User: The target is diadenosine tetraphosphate hydrolase.

Target sequence: MATLFTKIIEGEIPGRFVWSDETCVAFLTIEPLTDGHTMVVPRAEIEQWTDADEQTWTHLQRVAGTIGRAQQAEWEAPRVGMLLEGFLVPHLHIHTWPAFSPDDFDPHAPMRDVTDERFDESAERLRSRLRADGHGDHVPGPGPLPA

Starting nanobody sequence: QVQLQESGGGLVQAGGSLTLSCAVSGLNLSIYIMGWFRQAPGKEREFVAAINWFDGKTYYTDSVKGRFTISRDNAKNTVFLQMNSLKPEDTAVYYCAARGVLSLFGYGEEGGYRYWGQGTQVTVSS

The predicted pose of the binder on its target:
């Protein structure tokens, strides 16, 4: 059975994508710690990061770094958080988010009541920054990924 | 607007059975975990059971394992709690709740649940 994240990648479940390449995608979480909180996800159904082969793992880290630098620049954040967890969705995902203080590293304090409009705005801010950073070939528009 | 509406509570004798239902509107349940919590008089609200809507994986507190079954009906956006072999200690208000599957809270942690029903009373007489 395909994972939840495979269903999002295939367009069966909606996602706000900011990155797509042959190896991975990235899209916003709906449980953000801060605006722009993103997950980098391999297309291959790898359960946890310790199962990834070296080539895939290196590529995911490179993409997470690219997104993290864009997050830092766009939100003018002093830091970018990074987290791997995976207990409830068994498909590798690297969290990255703009962080303004240690309080933004509390997983028990996600943002509340974030509107669809705010999510859409955050996604487009990150897409625009990634395009400006020279990654436009990997930045999808809003809506489902092309087949 | 998100709504969670419990039903099926009532008075039942020890050893009996009840089925609770929770109808959900306003959420795309495929990205949520649905849970049941209960609160007995004078006690803190406690986790009972949860189901990941996407894959159907279920979780139970130890005291209800083997007696309670959580399930879902995708077509009706409804979660159920089948309660068998009821004991007086199961007397409580039962709450349906929803949390995002991407939340970093544990599945049994009350603080991760953003949406709550009003509760339905279950009373088990000896």

All structures and binding changes here come from a model's predictions rather than from measurement.

Comment on whether the binder mutation G106A favours or disfavours binding to the target.

Expert: It is predicted to do neither. Neither glycine nor alanine at this CDR3 position keeps a lasting contact with the target, so the added methyl group seems to have nothing to act on. The starting design remains the template.

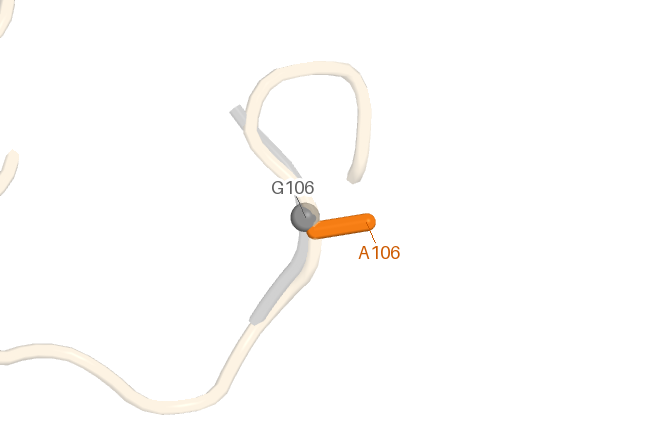
G106A is shown with no target residue near enough to draw; close-ups have the old side chain gray, the new one orange and any target residues blue. Throughout, dashed lines are the polar contacts of just the one model drawn; the description keeps to bonds found in a majority of the models.

User: Would S30D+F105A leave the binder binding any differently from the template?

Expert: Yes, more strongly in the prediction, and this variant becomes the template. In CDR1, Asp30 only grazes target Leu4 and Ile13, as serine did. In CDR3, Ala105 gives up phenylalanine's packing against target His108 and just brushes Pro107. Binder Glu109 now meets His108, while binder Leu104 shifts from target Leu83 and Glu85 to Leu33 and His95. Removing the bulky ring may let the loop settle better, though neither mutation is tested alone.

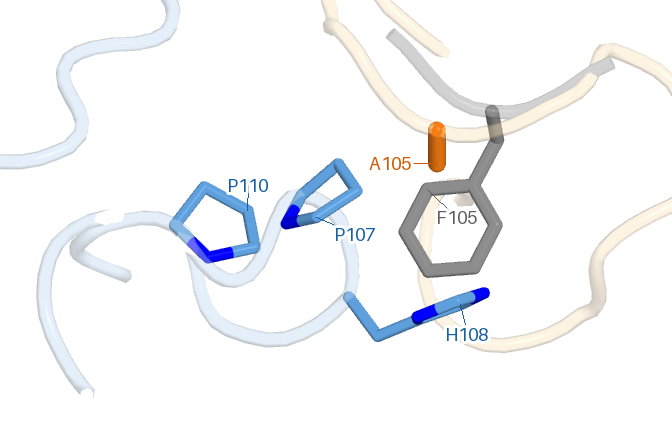
F105A is shown with target Pro107, His108 and Pro110.

User: If N28R+I33T were adopted, would it be worth keeping for binding purposes?

Expert: No, predicted binding declines. In CDR1, Asn28 only skimmed target Ile13, whereas Arg28 lies against Ile13 and Pro14 and hydrogen-bonds to the Glu12 backbone. Binder position 33 has no stable contact before or after. Binder Asp30 and Ile31 gain contact with Ile13, but Ile31 leaves target Leu4, and binder Asn52 and Val101 lose their hold on target Leu88. The gains on one side may come at the other's expense.

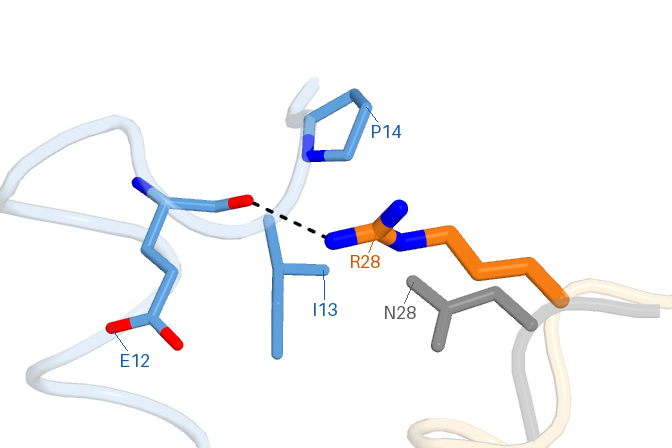
N28R is shown with target Glu12, Ile13 and Pro14.

User: Does Y32Q+L104R favour or disfavour binding?

Expert: It strongly disfavours predicted binding, and the binder can no longer be placed reliably. Tyr32 in CDR1 only brushed target Ile30, while Leu104 in CDR3 nestled against target Leu33, His95 and Pro107. A charged arginine probably suits that largely nonpolar site poorly, but Gln32 could contribute too.

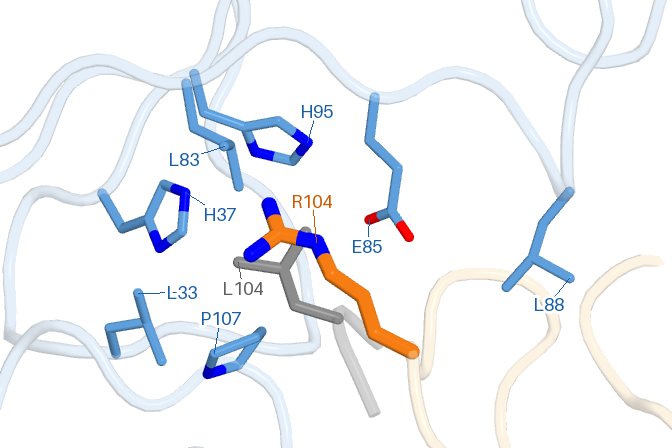
L104R is shown with target residues including Leu33, Leu83, His95 and Pro107.

User: Would F54Q+L102P bind any differently from the template?

Expert: Yes, it is expected to bind far more weakly, with no dependable arrangement of the complex. Phe54 in CDR2 rested on target Thr3, Leu4 and Lys7, and Leu102 in CDR3 on target Phe5 and Met39. Glutamine removes a broad aromatic face, and proline restricts the backbone, so either could be responsible.

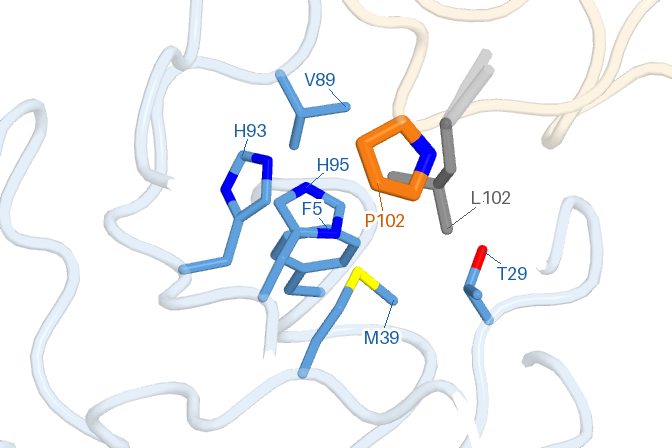
L102P is shown with target residues including Phe5, Thr29 and Met39.

User: Would G100P+S103T be worth keeping?

Expert: Not especially; modelled binding barely changes. In CDR3, Pro100 sits against target Ile30 and Glu31, where glycine hardly reached Glu31. Thr103 forms a hydrogen bond to that glutamate in place of serine's packing. Binder Arg114 also comes near target Arg112, and repulsion between them may offset the gains. The template stays.

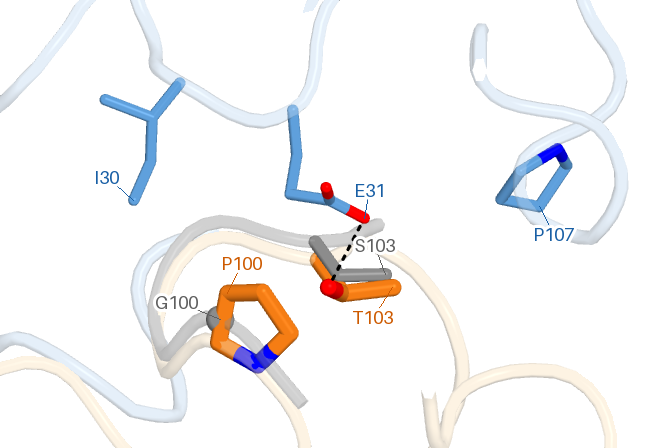
G100P+S103T is shown with target Ile30, Glu31 and Pro107.

User: Comment on whether I33L+F54W favours or disfavours binding.

Expert: It does neither in the prediction, so it is not carried forward. Binder Leu33 reaches target Leu88, which isoleucine did not steadily contact in this template. Trp54 keeps phenylalanine's partners, target Thr3, Leu4 and Lys7, and adds Met1. Other contacts come and go: binder Tyr59 gains Leu88, for example, while binder Ile31 loses target Ile30. These similar hydrophobic side chains appear to be tolerated without net benefit.

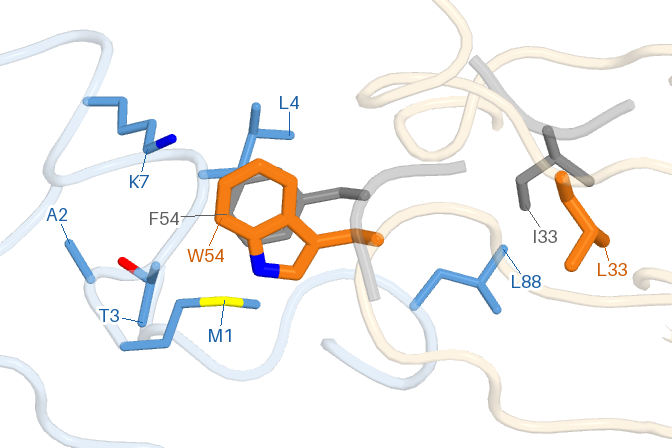
I33L+F54W is shown with target residues including Met1, Thr3, Leu4, Lys7 and Leu88.

User: Would L102D change how the binder holds the target?

Expert: Yes, it is predicted to bind more strongly, and it joins the template. Leucine lay against target Phe5 and Met39. Asp102 keeps Met39, fits against target Thr29, and hydrogen-bonds to both Thr29 and the backbone of target Ile30. Binder Tyr32 also settles onto Ile30. The site evidently offers polar partners that a short carboxylate can use and leucine cannot, and here the gain belongs to a single mutation.

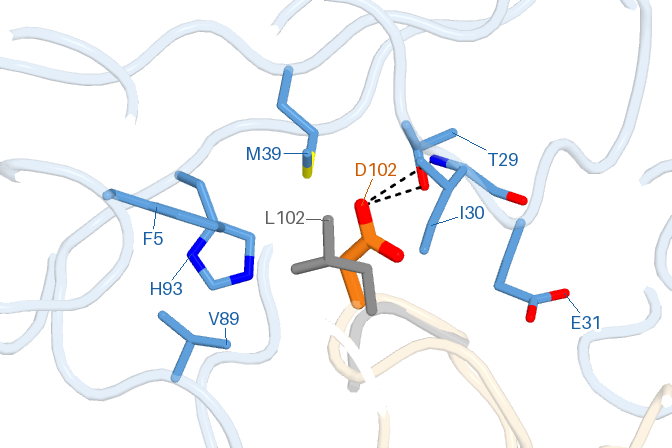
L102D is shown with target residues including Phe5, Thr29, Ile30 and Met39.

User: If N28I+I31L were adopted, would it be worth keeping?

Expert: Yes, computed binding improves, making this the template. In CDR1, Ile28 rests on target Pro14, which asparagine only grazed. Leu31 retains isoleucine's contacts with target Leu4 and Ile30 and adds Ile13, which binder Asp30 now also lies against. Fuller coverage of this hydrophobic patch is the likely reason, although the two mutations' shares cannot be separated.

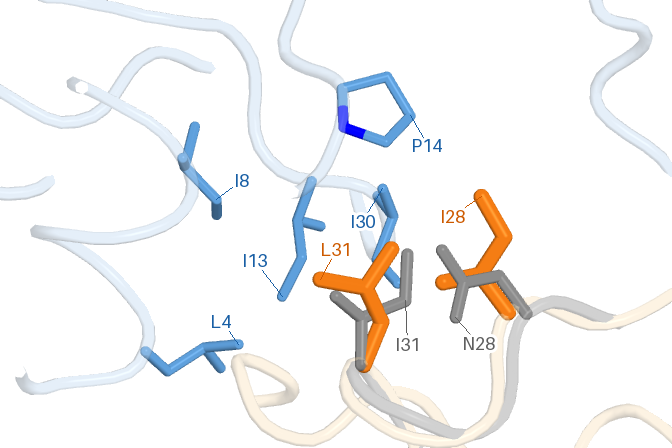
N28I+I31L is shown with target Leu4, Ile8, Ile13, Pro14 and Ile30.

User: Does S103N+G111E favour or disfavour binding?

Expert: Neither, according to the prediction. In CDR3, Asn103 keeps serine's packing against target Glu31 and adds a hydrogen bond. Gly111 skimmed target His108 and Pro110, whereas Glu111 bonds through its backbone to target Arg112. The new bonds may do little more than replace bonds to water, and the template is unchanged.

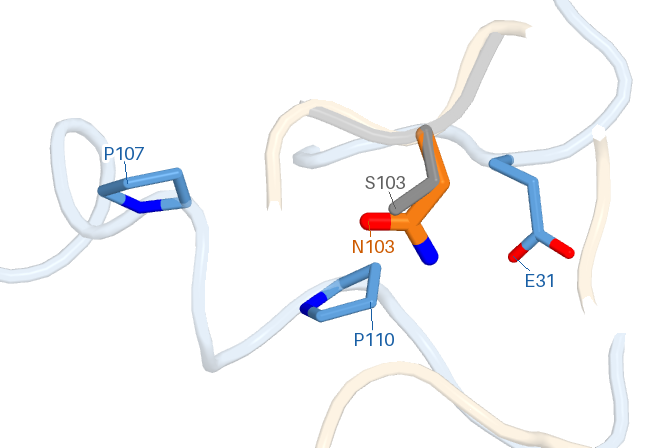
S103N is shown with target Glu31, Pro107 and Pro110.

User: Would I33P bind any differently from the template?

Expert: Yes, far more weakly by prediction, and no trustworthy binding position emerges. In the current template, binder Ile33 leans on target Leu88. Proline removes a backbone hydrogen-bond donor and limits the chain's angles, so it may distort the end of CDR1 as well as disturb that contact.

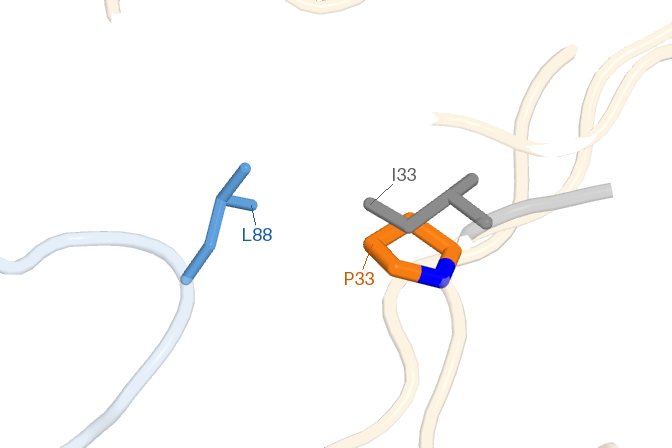
I33P is shown with target Leu88.

User: Is Y59I+D102I worth adopting for binding purposes?

Expert: No, modelled binding declines. In CDR2, Ile59 loses tyrosine's faint contact with target Leu88. Ile102 fits against target Phe5, Thr29 and Met39 but cannot make aspartate's hydrogen bonds to Thr29 and the Ile30 backbone. That agrees with aspartate's earlier advantage over leucine, though Y59I may share the blame.

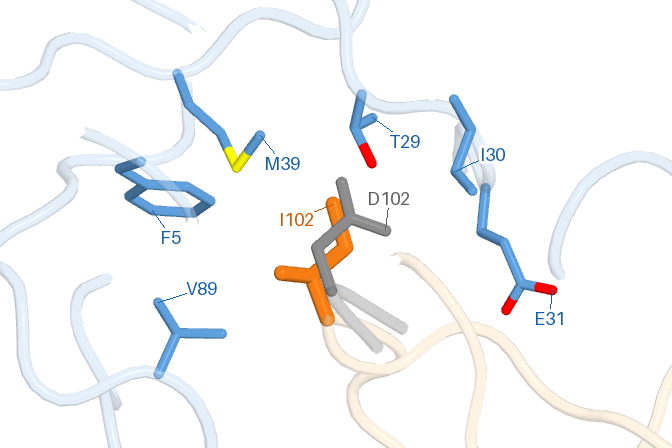
D102I is shown with target residues including Phe5, Thr29, Ile30 and Met39.

User: Comment on whether Y32R+S103T favours or disfavours binding.

Expert: It is predicted to disfavour binding. Arg32 trades tyrosine's packing against target Ile30 for a salt bridge with target Glu31, while Thr103 has a looser contact with Glu31 than serine had. Binder Val101 leaves target Leu88, and binder Asp102 loses its Thr29 packing and its bond to the Ile30 backbone. The new charge pair apparently fails to repay these losses.

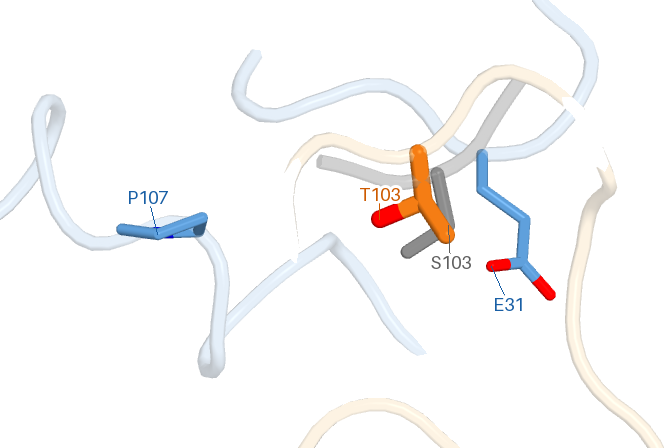
S103T is shown with target Glu31 and Pro107.

User: Would Y32L+I33Q leave binding any different?

Expert: Yes, it is expected to be much weaker. Leu32 loses tyrosine's contact with target Ile30, and polar Gln33 only brushes target Leu88, where isoleucine packed. In CDR2, Asn52 loses its hydrogen bond to the Leu88 backbone, and Phe54 leaves target Thr3 and Lys7. This suggests that the CDR1 pair also helps position the neighbouring loop.

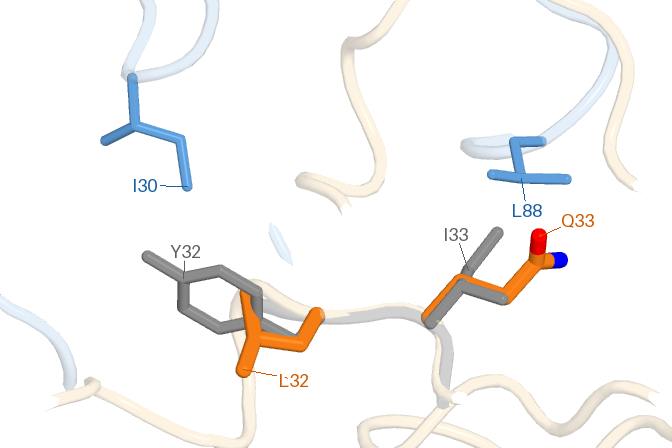
Y32L+I33Q is shown with target Ile30 and Leu88.

User: If G111E were adopted alone, would it be worth keeping?

Expert: Not especially; predicted binding hardly moves, and the template stays. Glu111 lies against target His108 and makes a backbone hydrogen bond to target Arg112, where glycine only skimmed His108 and Pro110. As when it accompanied S103N, extra contact here seems to add little.

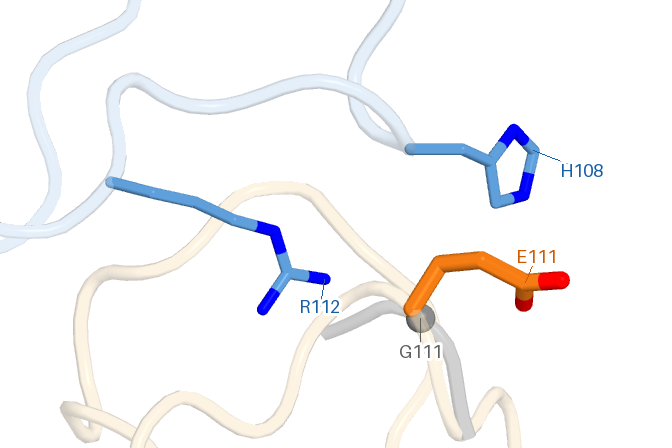
G111E is shown with target His108 and Arg112.

User: Does L31F+S103V favour or disfavour binding?

Expert: It heavily disfavours computed binding. Binder Phe31 keeps target Ile13 and Ile30 but exchanges Leu4 for Ile8, while Val103 meets target Glu31 as serine did. In CDR3, Gly100 loses its backbone bond to Glu31, and Val101 and Asp102 lose their packing against target Leu88 and Thr29, respectively. The larger ring may shift the binder, or the branched valine may reshape the loop; this variant cannot distinguish them.

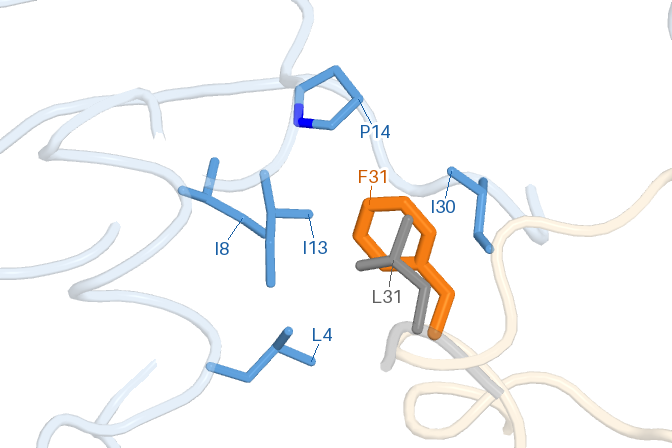
L31F is shown with target Leu4, Ile8, Ile13, Pro14 and Ile30.

User: Would L31E+R114K bind any differently from the template?

Expert: No, essentially no differently in the prediction, so the template stands. The binder's new glutamate keeps target Ile13 and Ile30 but loses Leu4. In CDR3, Lys114 preserves arginine's salt bridge with target Glu31, packs against it and Arg112, and hydrogen-bonds to the Ile30 backbone. Binder Asp102 loses its own bond to that backbone and its Thr29 packing, so gains and losses may cancel.

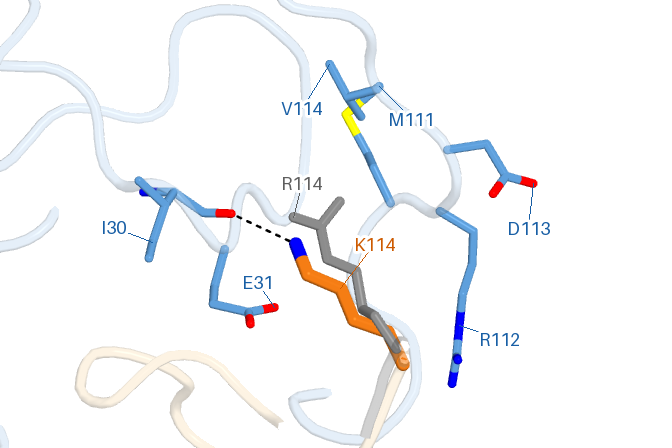
R114K is shown with target residues including Ile30, Glu31 and Arg112.

User: Would L104M+A105P be worth keeping?

Expert: No, predicted binding declines. Met104 contacts target Leu83, His95 and Pro107, just as leucine did. Pro105 presses on target Pro107 and His108, where alanine only grazed Pro107. Binder Asp102 loses its Thr29 packing and Ile30 backbone bond, perhaps because the loop shifts. The previous variant tolerates those same losses, however, so the contacts do not fully explain the decline.

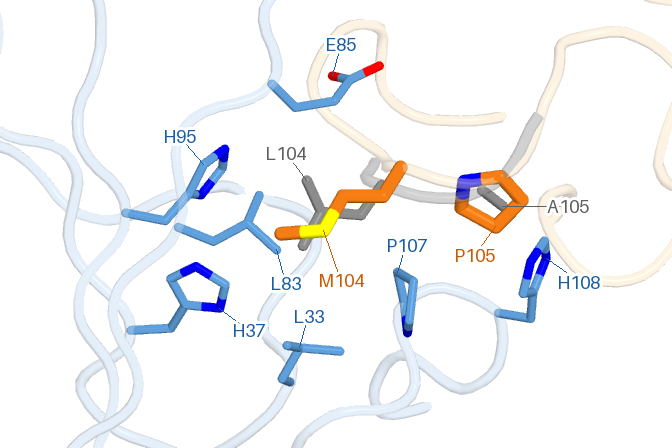
L104M+A105P is shown with target residues including Leu83, His95, Pro107 and His108.

User: Which design is best overall, and what does this target want from a binder?

Expert: The best carries N28I+S30D+I31L+L102D+F105A. It is predicted to bind far better than the starting design, with a confidently modelled interface.

Final sequence: QVQLQESGGGLVQAGGSLTLSCAVSGLILDLYIMGWFRQAPGKEREFVAAINWFDGKTYYTDSVKGRFTISRDNAKNTVFLQMNSLKPEDTAVYYCAARGVDSLAGYGEEGGYRYWGQGTQVTVSS

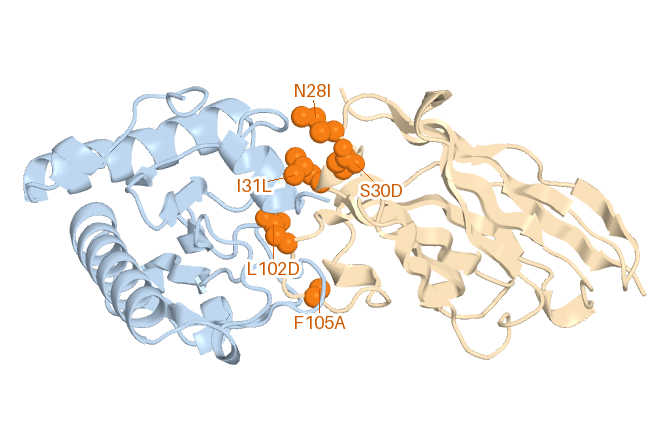
The final complex is shown with the target pale blue, the binder pale orange and side chains that differ from the start as orange spheres.

The predictions favour hydrophobic CDR1 side chains over the target's Leu4, Ile13, Pro14 and Ile30, supplied by binder Ile28, Leu31 and Tyr32. Binder Ile33, Asn52 and Val101 hold target Leu88 through packing and a hydrogen bond. An aromatic residue at binder position 54 covers target Thr3, Leu4 and Lys7.

In CDR3, the clearest preference is for aspartate at 102, hydrogen-bonding to target Thr29 and the Ile30 backbone. The favoured loop also has Leu104 against target Leu83, His95 and Pro107, with a small alanine beside it. Binder Gly100, Ser103 and Arg114 surround target Glu31, and binder Glu109 engages target His108.

The predictions argue against proline at binder position 33. From paired mutations only, they also caution against replacing Tyr32 and against glutamine at 33 or 54, phenylalanine at 31, proline at 102 and arginine at 104. Extra hydrogen bonds from positions 103 and 111 bring no predicted gain, and new contacts seldom help when established ones are lost across the interface.